# Designing a minibinder for 4-hydroxybenzoyl-CoA thioesterase

The target is 4-hydroxybenzoyl-CoA thioesterase from a Poribacteria bacterium, or possibly one domain of it.

Target sequence: MVATCRPESVRPFVTSFVVRTYELDGFRHVNNAVFVQYLEAARGDFVRAIGLGYAKFHDWAACPVVVRVEVDYVSPVAADEELTVELRVSSWRRTQVEFVYEVRRADGATIARAMTRHAFVDPHGAPVRVPDPFRRAVETWATSAE

Starting binder: EAKQALKTLPLTDPDGNRVDVPIAATLDPDGRLRILIDIEQTRPGALRIHVNPRFDPDTKELSAEGTVTPASELQ

Predicted starting complex, target first:
Amino acid sequence: MVATCRPESVRPFVTSFVVRTYELDGFRHVNNAVFVQYLEAARGDFVRAIGLGYAKFHDWAACPVVVRVEVDYVSPVAADEELTVELRVSSWRRTQVEFVYEVRRADGATIARAMTRHAFVDPHGAPVRVPDPFRRAVETWATSAE
Amino acid sequence: EAKQALKTLPLTDPDGNRVDVPIAATLDPDGRLRILIDIEQTRPGALRIHVNPRFDPDTKELSAEGTVTPASELQ
Repeated sequence: MVATCRPESVRPFVTSFVVRTYELDGFRHVNNAVFVQYLEAARGDFVRAIGLGYAKFHDWAACPVVVRVEVDYVSPVAADEELTVELRVSSWRRTQVEFVYEVRRADGATIARAMTRHAFVDPHGAPVRVPDPFRRAVETWATSAE
Repeated sequence: EAKQALKTLPLTDPDGNRVDVPIAATLDPDGRLRILIDIEQTRPGALRIHVNPRFDPDTKELSAEGTVTPASELQ
């Protein structure tokens, strides 16, 4: 009997960053602001990887803006370490999307976990529906290994 | 037991309206730090809000800086 394992899971997006010395807060403190910036960079990398860019959101008159950030800092990080950021969409709402993140060092240890929530707004700041082409691009990415 | 610090960061949008950004830091007994930044936008124009929180685990002080720019402005 041959067991076939074909996971039907959402494919996360993974990108990497190297911690630079100026991103550390001296020798006694973790610079926790830097991780918020890594989340933004990872989202930017993801949006580009799925074939989109800020011009598309502008064309749709539906730009995502951050409305909530949560970061759980688990362990410290040193300069010159390579970190990976794994992200995926965890929730779709009519006008909002949520991402979840896992930040790891090269040995697989968790550095931080995070969530961001984004509202889509028009040029006047009013909430608008999540654009269908955005959701389709994300879902195509998430299922592309099928 | 977890310890908390709370701060509301007062920012001003391009129209002169106040944008208050609540920030919470929770340090649990294991030394794990959670930062929560809660940003709400209901005003005209798409705004990009950047917040740089800092929490000092020795003094338990939470500080923050931030900027508000139109979403269309990039480097």

All structures and binding outcomes here are computed predictions, not laboratory measurements.

## Candidate 1: R43→K

What happens when binder loop residue R43 becomes lysine?

Prediction: Binding is essentially unchanged. Neither positively charged side chain holds a steady contact with the target. Elsewhere, binder D58 gains a salt bridge to target R28, without evident benefit. The starting binder remains the working design.

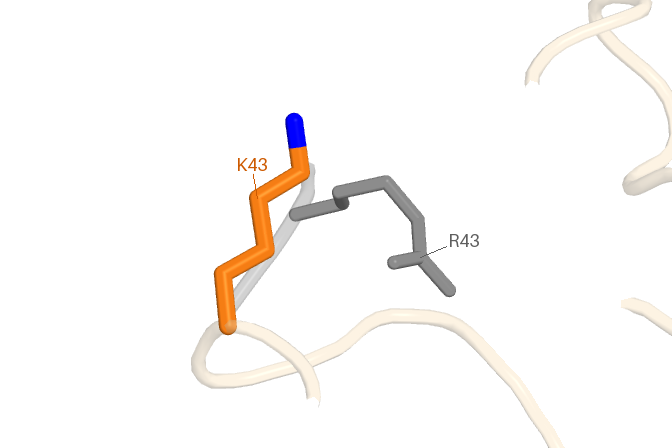
R43→K, with the old binder overlaid on the new pose: the old side chain is gray, the new one orange, and target residues, otherwise blue, are too distant to appear. These views use one predicted model apiece and draw its polar contacts as dashes; the text counts only contacts that most of the models share.

## Candidate 2: F55→S

How does serine fare in place of F55, on the binder's fourth strand?

Prediction: Binding is sharply reduced, and the mutation is dropped. F55 only grazes target N32, while the serine variant cannot be placed reliably. So light a contact hardly explains the loss; the ring may instead support the binder's own fold.

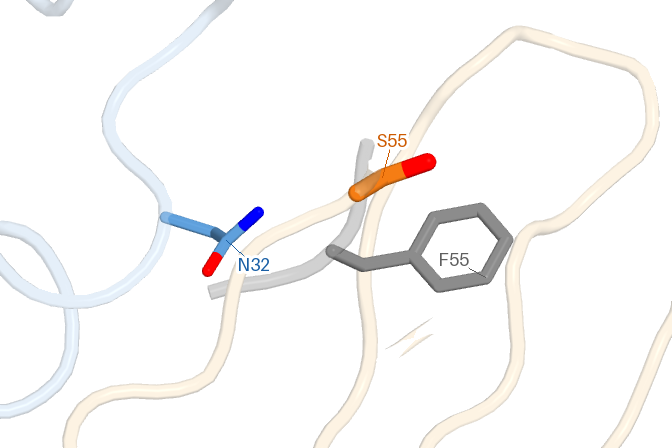
F55→S overlaid on the earlier pose, beside target N32.

## Candidate 3: R54→K

Does lysine at neighboring binder position 54 make a difference?

Prediction: The candidate scores level with the working design, which stays. Arginine packs against target N31, whereas lysine brushes D25, N31 and N32. Both are long and positive, which may make them interchangeable here.

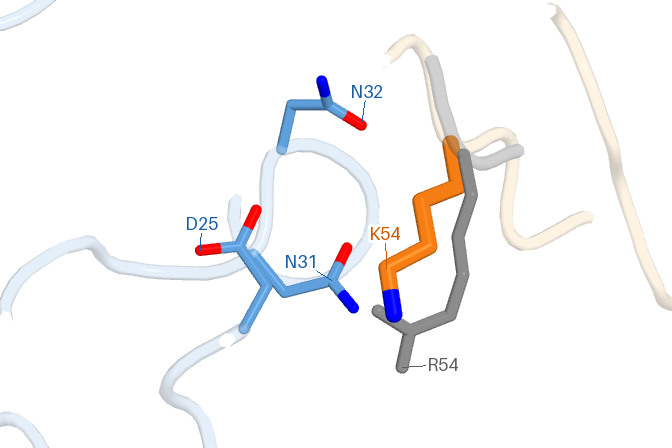
R54→K with target D25, N31 and N32.

## Candidate 4: L47→A and F55→I

What if two hydrophobic side chains on the binder's fourth strand shrink together?

Prediction: The effect is negative, so neither mutation is kept. L47 lightly touches target V65, as F55 does N32, and the variant's pose is uncertain. Lost hydrophobic bulk could matter at either position.

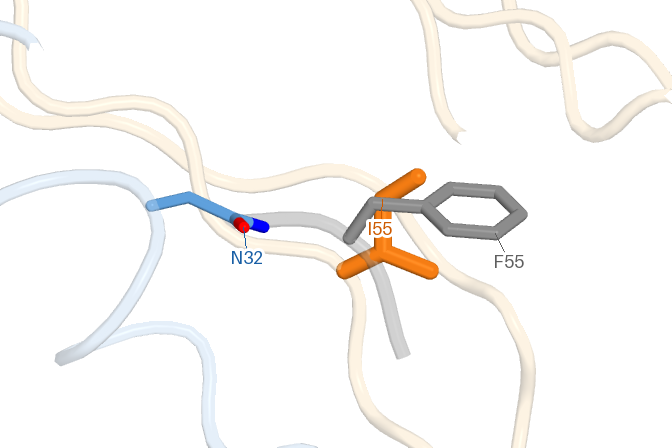
F55→I near target N32.

## Candidate 5: P53→V

What does valine do in place of P53 on the same binder strand?

Prediction: Binding is reduced, and proline stays. P53 rests against A33 in a target helix; with valine, no dependable pose emerges. Proline's ring restrains the backbone and may hold it in a shape that suits this helix.

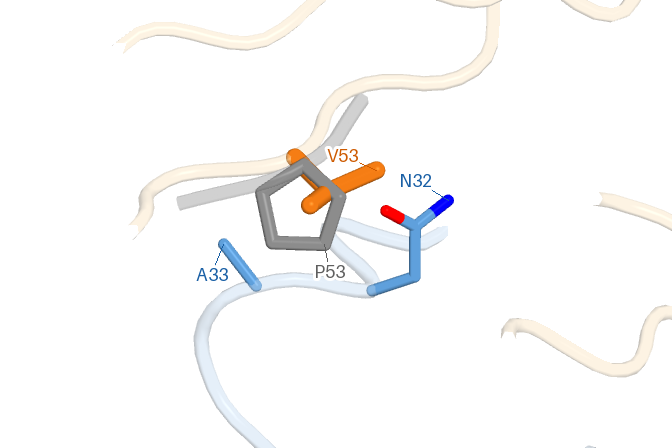
P53→V overlaid on the earlier pose, with target N32 and A33.

## Candidate 6: F55→H

How does histidine compare with binder F55?

Prediction: It scores below the working design and is set aside. The pose is unreliable, so the fate of the light contact with target N32 is unknown. Histidine is more polar than phenylalanine but retains a flat ring, perhaps why it costs less than serine.

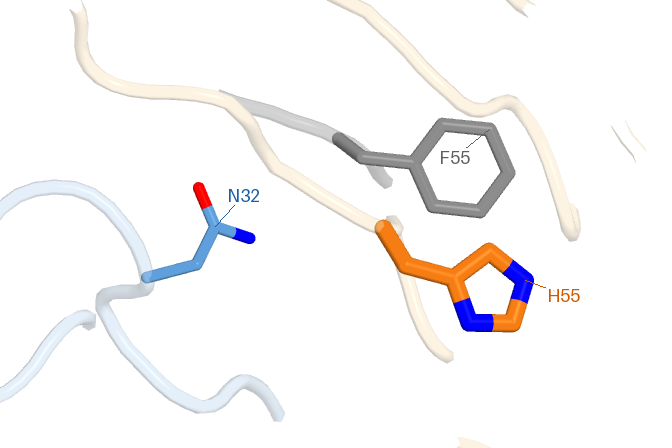
F55→H overlaid on the earlier pose, next to target N32.

## Candidate 7: F55→Q

And what about glutamine at binder position 55?

Prediction: The effect is strongly negative, and F55 remains. Again, no clear placement replaces the pose in which F55 skims target N32. Serine and glutamine, both polar and ringless, fare worst here, suggesting a need for hydrophobic or aromatic bulk.

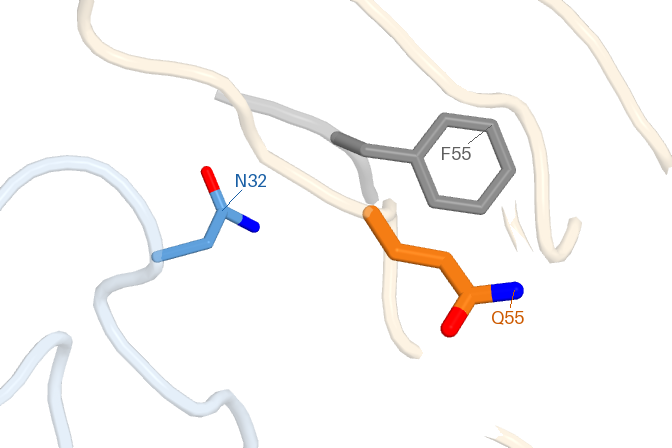
F55→Q overlaid on the earlier pose, alongside target N32.

## Candidate 8: I37→D

What follows when I37, on the binder's third strand, becomes aspartate?

Prediction: Binding is greatly reduced, and the mutation is discarded. I37 packs against target V69 and shares a backbone hydrogen bond with it, as paired strands do. The variant finds no convincing pose, plausibly because a charge is costly against this nonpolar surface and aspartate favors strands poorly.

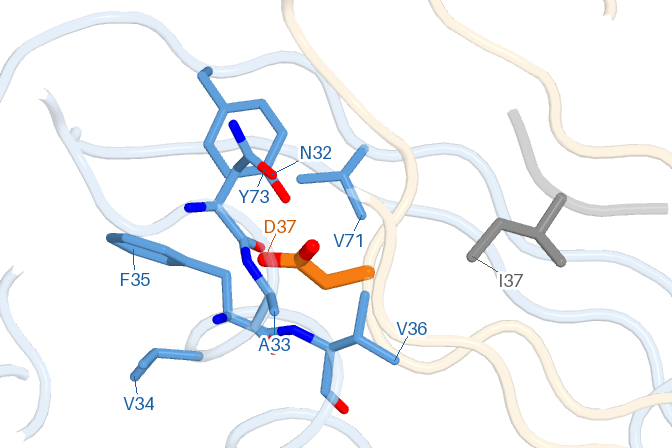
I37→D overlaid on the earlier pose, with target residues including V36, V71 and Y73.

## Candidate 9: I37→L

How does leucine, an isomer of isoleucine, fare at binder position 37?

Prediction: The candidate scores below the working design, so I37 stays. With the pose uncertain, neither contact with target V69 can be confirmed. Hydrophobicity alone seems insufficient: isoleucine branches next to the backbone, which may suit both the strand and the available space.

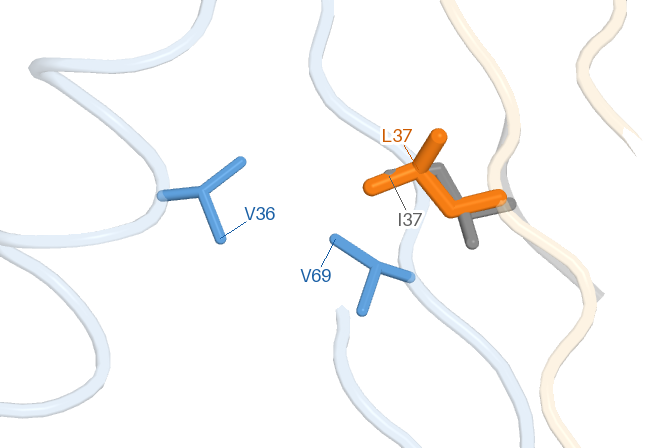
I37→L with target V36 and V69.

## Candidate 10: N52→P

What is the effect of proline at N52, on the binder's fourth strand?

Prediction: The effect is negative, and asparagine is retained. N52 lies against target A33 and hydrogen-bonds to target Q37, whereas the variant has no trustworthy pose. Proline lacks that polar side chain and may also distort the strand.

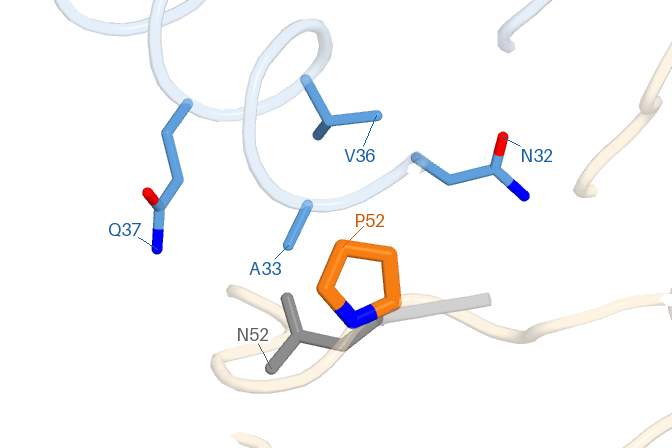
N52→P with target N32, A33, V36 and Q37.

## Candidate 11: L36→V

What happens when L36, on the binder's third strand, shortens to valine?

Prediction: Binding is improved, and this becomes the working design. Leucine packs against target R68 and E70, valine against E70 alone. Binder R34 gains a salt bridge to target E70, and binder R32 no longer sits close to the like-charged target R113. Valine may steady the strand while leaving room for better charge pairing.

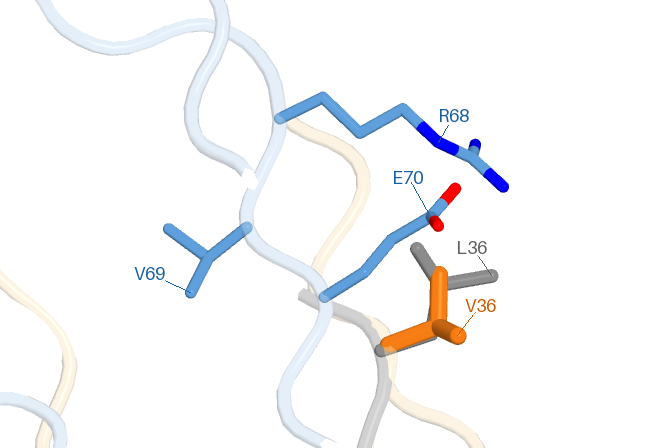
L36→V with target R68, V69 and E70.

## Candidate 12: Q41→R

Does arginine at binder loop position 41 alter anything?

Prediction: Binding is about the same, and Q41 stays. Glutamine packs against target V67, while arginine makes no lasting contact, so that packing appears dispensable.

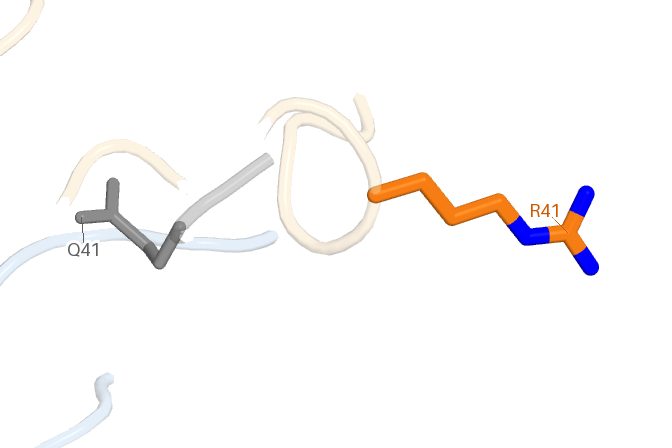
Q41→R, with the old binder overlaid on the new pose and no target residue near enough to draw.

## Candidate 13: I35→D and I37→V

What if both isoleucines on the binder's third strand change?

Prediction: The candidate scores far below the working design and is dropped. I35 packs against target N32 and makes a backbone hydrogen bond to V71, while I37 pairs with target V69. The variant cannot be positioned with confidence. A charge on this hydrophobic face is a plausible cause, but the two mutations are not separated.

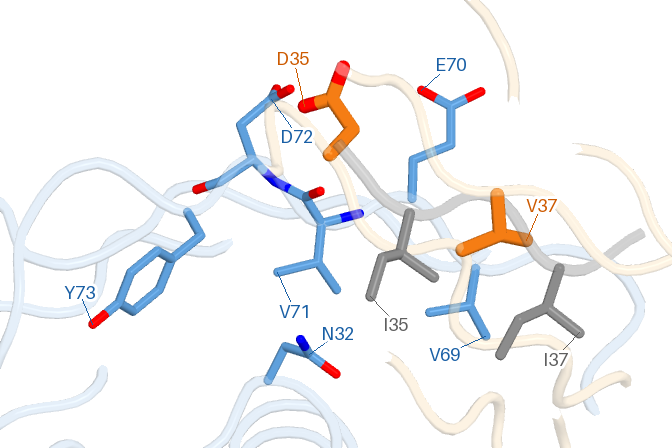
I35→D and I37→V overlaid on the earlier pose, with target N32 and V69 through Y73.

## Candidate 14: R34→N and R54→F

How does the binder respond when these two strand arginines become neutral?

Prediction: Binding is reduced, and both arginines stay. R34's salt bridges to target E70 and D72 give way to hydrogen bonds with those residues and the V71 backbone. Binder R54, which in the working design forms a salt bridge with target D25, becomes a phenylalanine packing against N31. Losing charge pairs probably hurts, though each mutation's share is unknown.

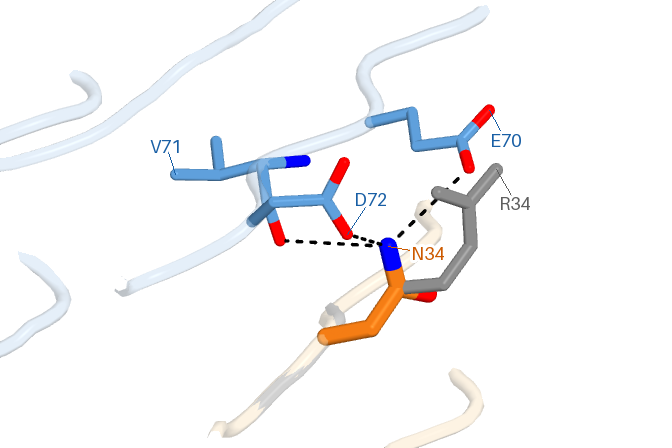
R34→N with target E70, V71 and D72.

## Candidate 15: R43→K and R48→S

What comes of combining lysine at binder loop position 43 with serine at position 48 on the fourth strand?

Prediction: The effect is positive, and both mutations enter the working design. R43 grazes target G125, while lysine has no steady contact. Binder R48, initially paired with target E40, by now only brushes Y54, C63, P64 and V65; serine brushes just V65. Since R43→K alone made little difference on the starting binder, removing a bulky, unpaired charge at 48 is the likelier cause, though it is never tested alone.

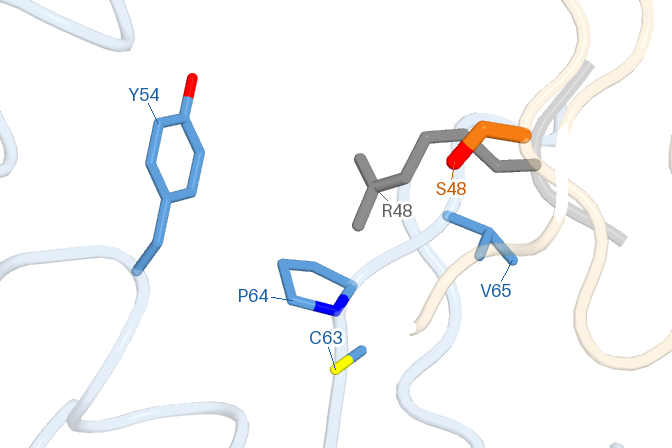
R48→S with target Y54, C63, P64 and V65.

## Candidate 16: E73→A

What does alanine do in place of E73, near the binder's C-terminus?

Prediction: The candidate scores above the working design and replaces it. Glutamate makes no stable target contact, but alanine packs against target Y54 and F57. A small nonpolar group likely settles against these rings more easily than a carboxylate. The gain comes despite binder R34 now lying near positively charged target R68.

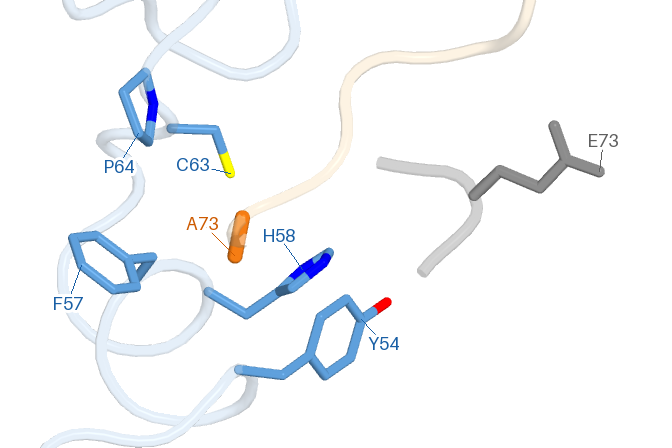
E73→A, with the old binder overlaid on the new pose, among target Y54, F57, H58, C63 and P64.

## Candidate 17: I35→L and P53→V

What happens with leucine at binder position 35 and valine at 53?

Prediction: Binding is greatly reduced, and neither mutation is kept. Leucine preserves the backbone bond to target V71 but loses I35's packing against N32 and Y73. In the working design, P53 packs against target A33 and V36 and makes a backbone bond to A33; valine merely skims N31, N32 and A33.

Binder I37 also loses its packing against target V69, and binder H50 its hydrogen bond to target E40. Binder L74 gains contact with target F57, and binder R34 is no longer near target R68, but these evidently do not compensate. P53→V was unfavorable alone, so leucine's share is uncertain.

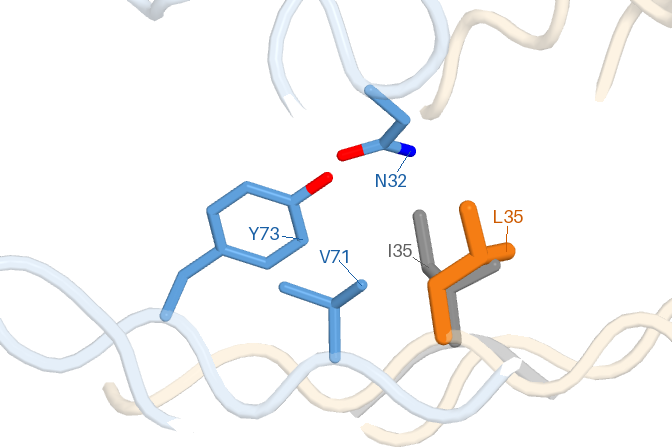
I35→L with target N32, V71 and Y73.

## The resulting design

Candidate 16 is the best overall, carrying L36→V, R43→K, R48→S and E73→A. Its predicted binding is far above that of the starting binder, and its interface is modelled with confidence.

Final sequence: EAKQALKTLPLTDPDGNRVDVPIAATLDPDGRLRIVIDIEQTKPGALSIHVNPRFDPDTKELSAEGTVTPASALQ

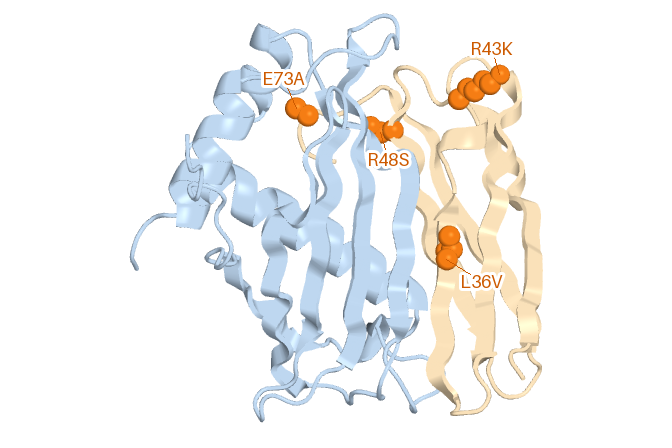
The final complex, with the target pale blue, the binder pale orange and the side chains that differ from the start as orange spheres.

## What this target wants

The predictions favor a binder strand paired with the target's V67–Y73 strand, through backbone hydrogen bonds from binder L33, I35, I37, I39 and E40. Isoleucine is preferred at binder 37 and probably at 35, and valine beats leucine at 36. Complementary charges accompany the pairing: binder R34 meets target E70 and D72, binder D38 meets target R68, and binder E40 meets target R117.

Against the target helix bearing N32, A33 and Q37, the predictions favor a hydrogen-bonding asparagine at binder 52, proline at 53 and phenylalanine at 55. Target Y54 and F57 suit a small nonpolar residue at binder 73, with binder L74 packing against target V47 and Y54. A small side chain probably helps at binder 48, while 41, 43 and 54 tolerate the single substitutions tried.

The predictions disfavor aspartate on the strand's hydrophobic face, polar replacements for binder F55, proline at 52, valine at 53, and removing the positive charges at 34 and 54 together.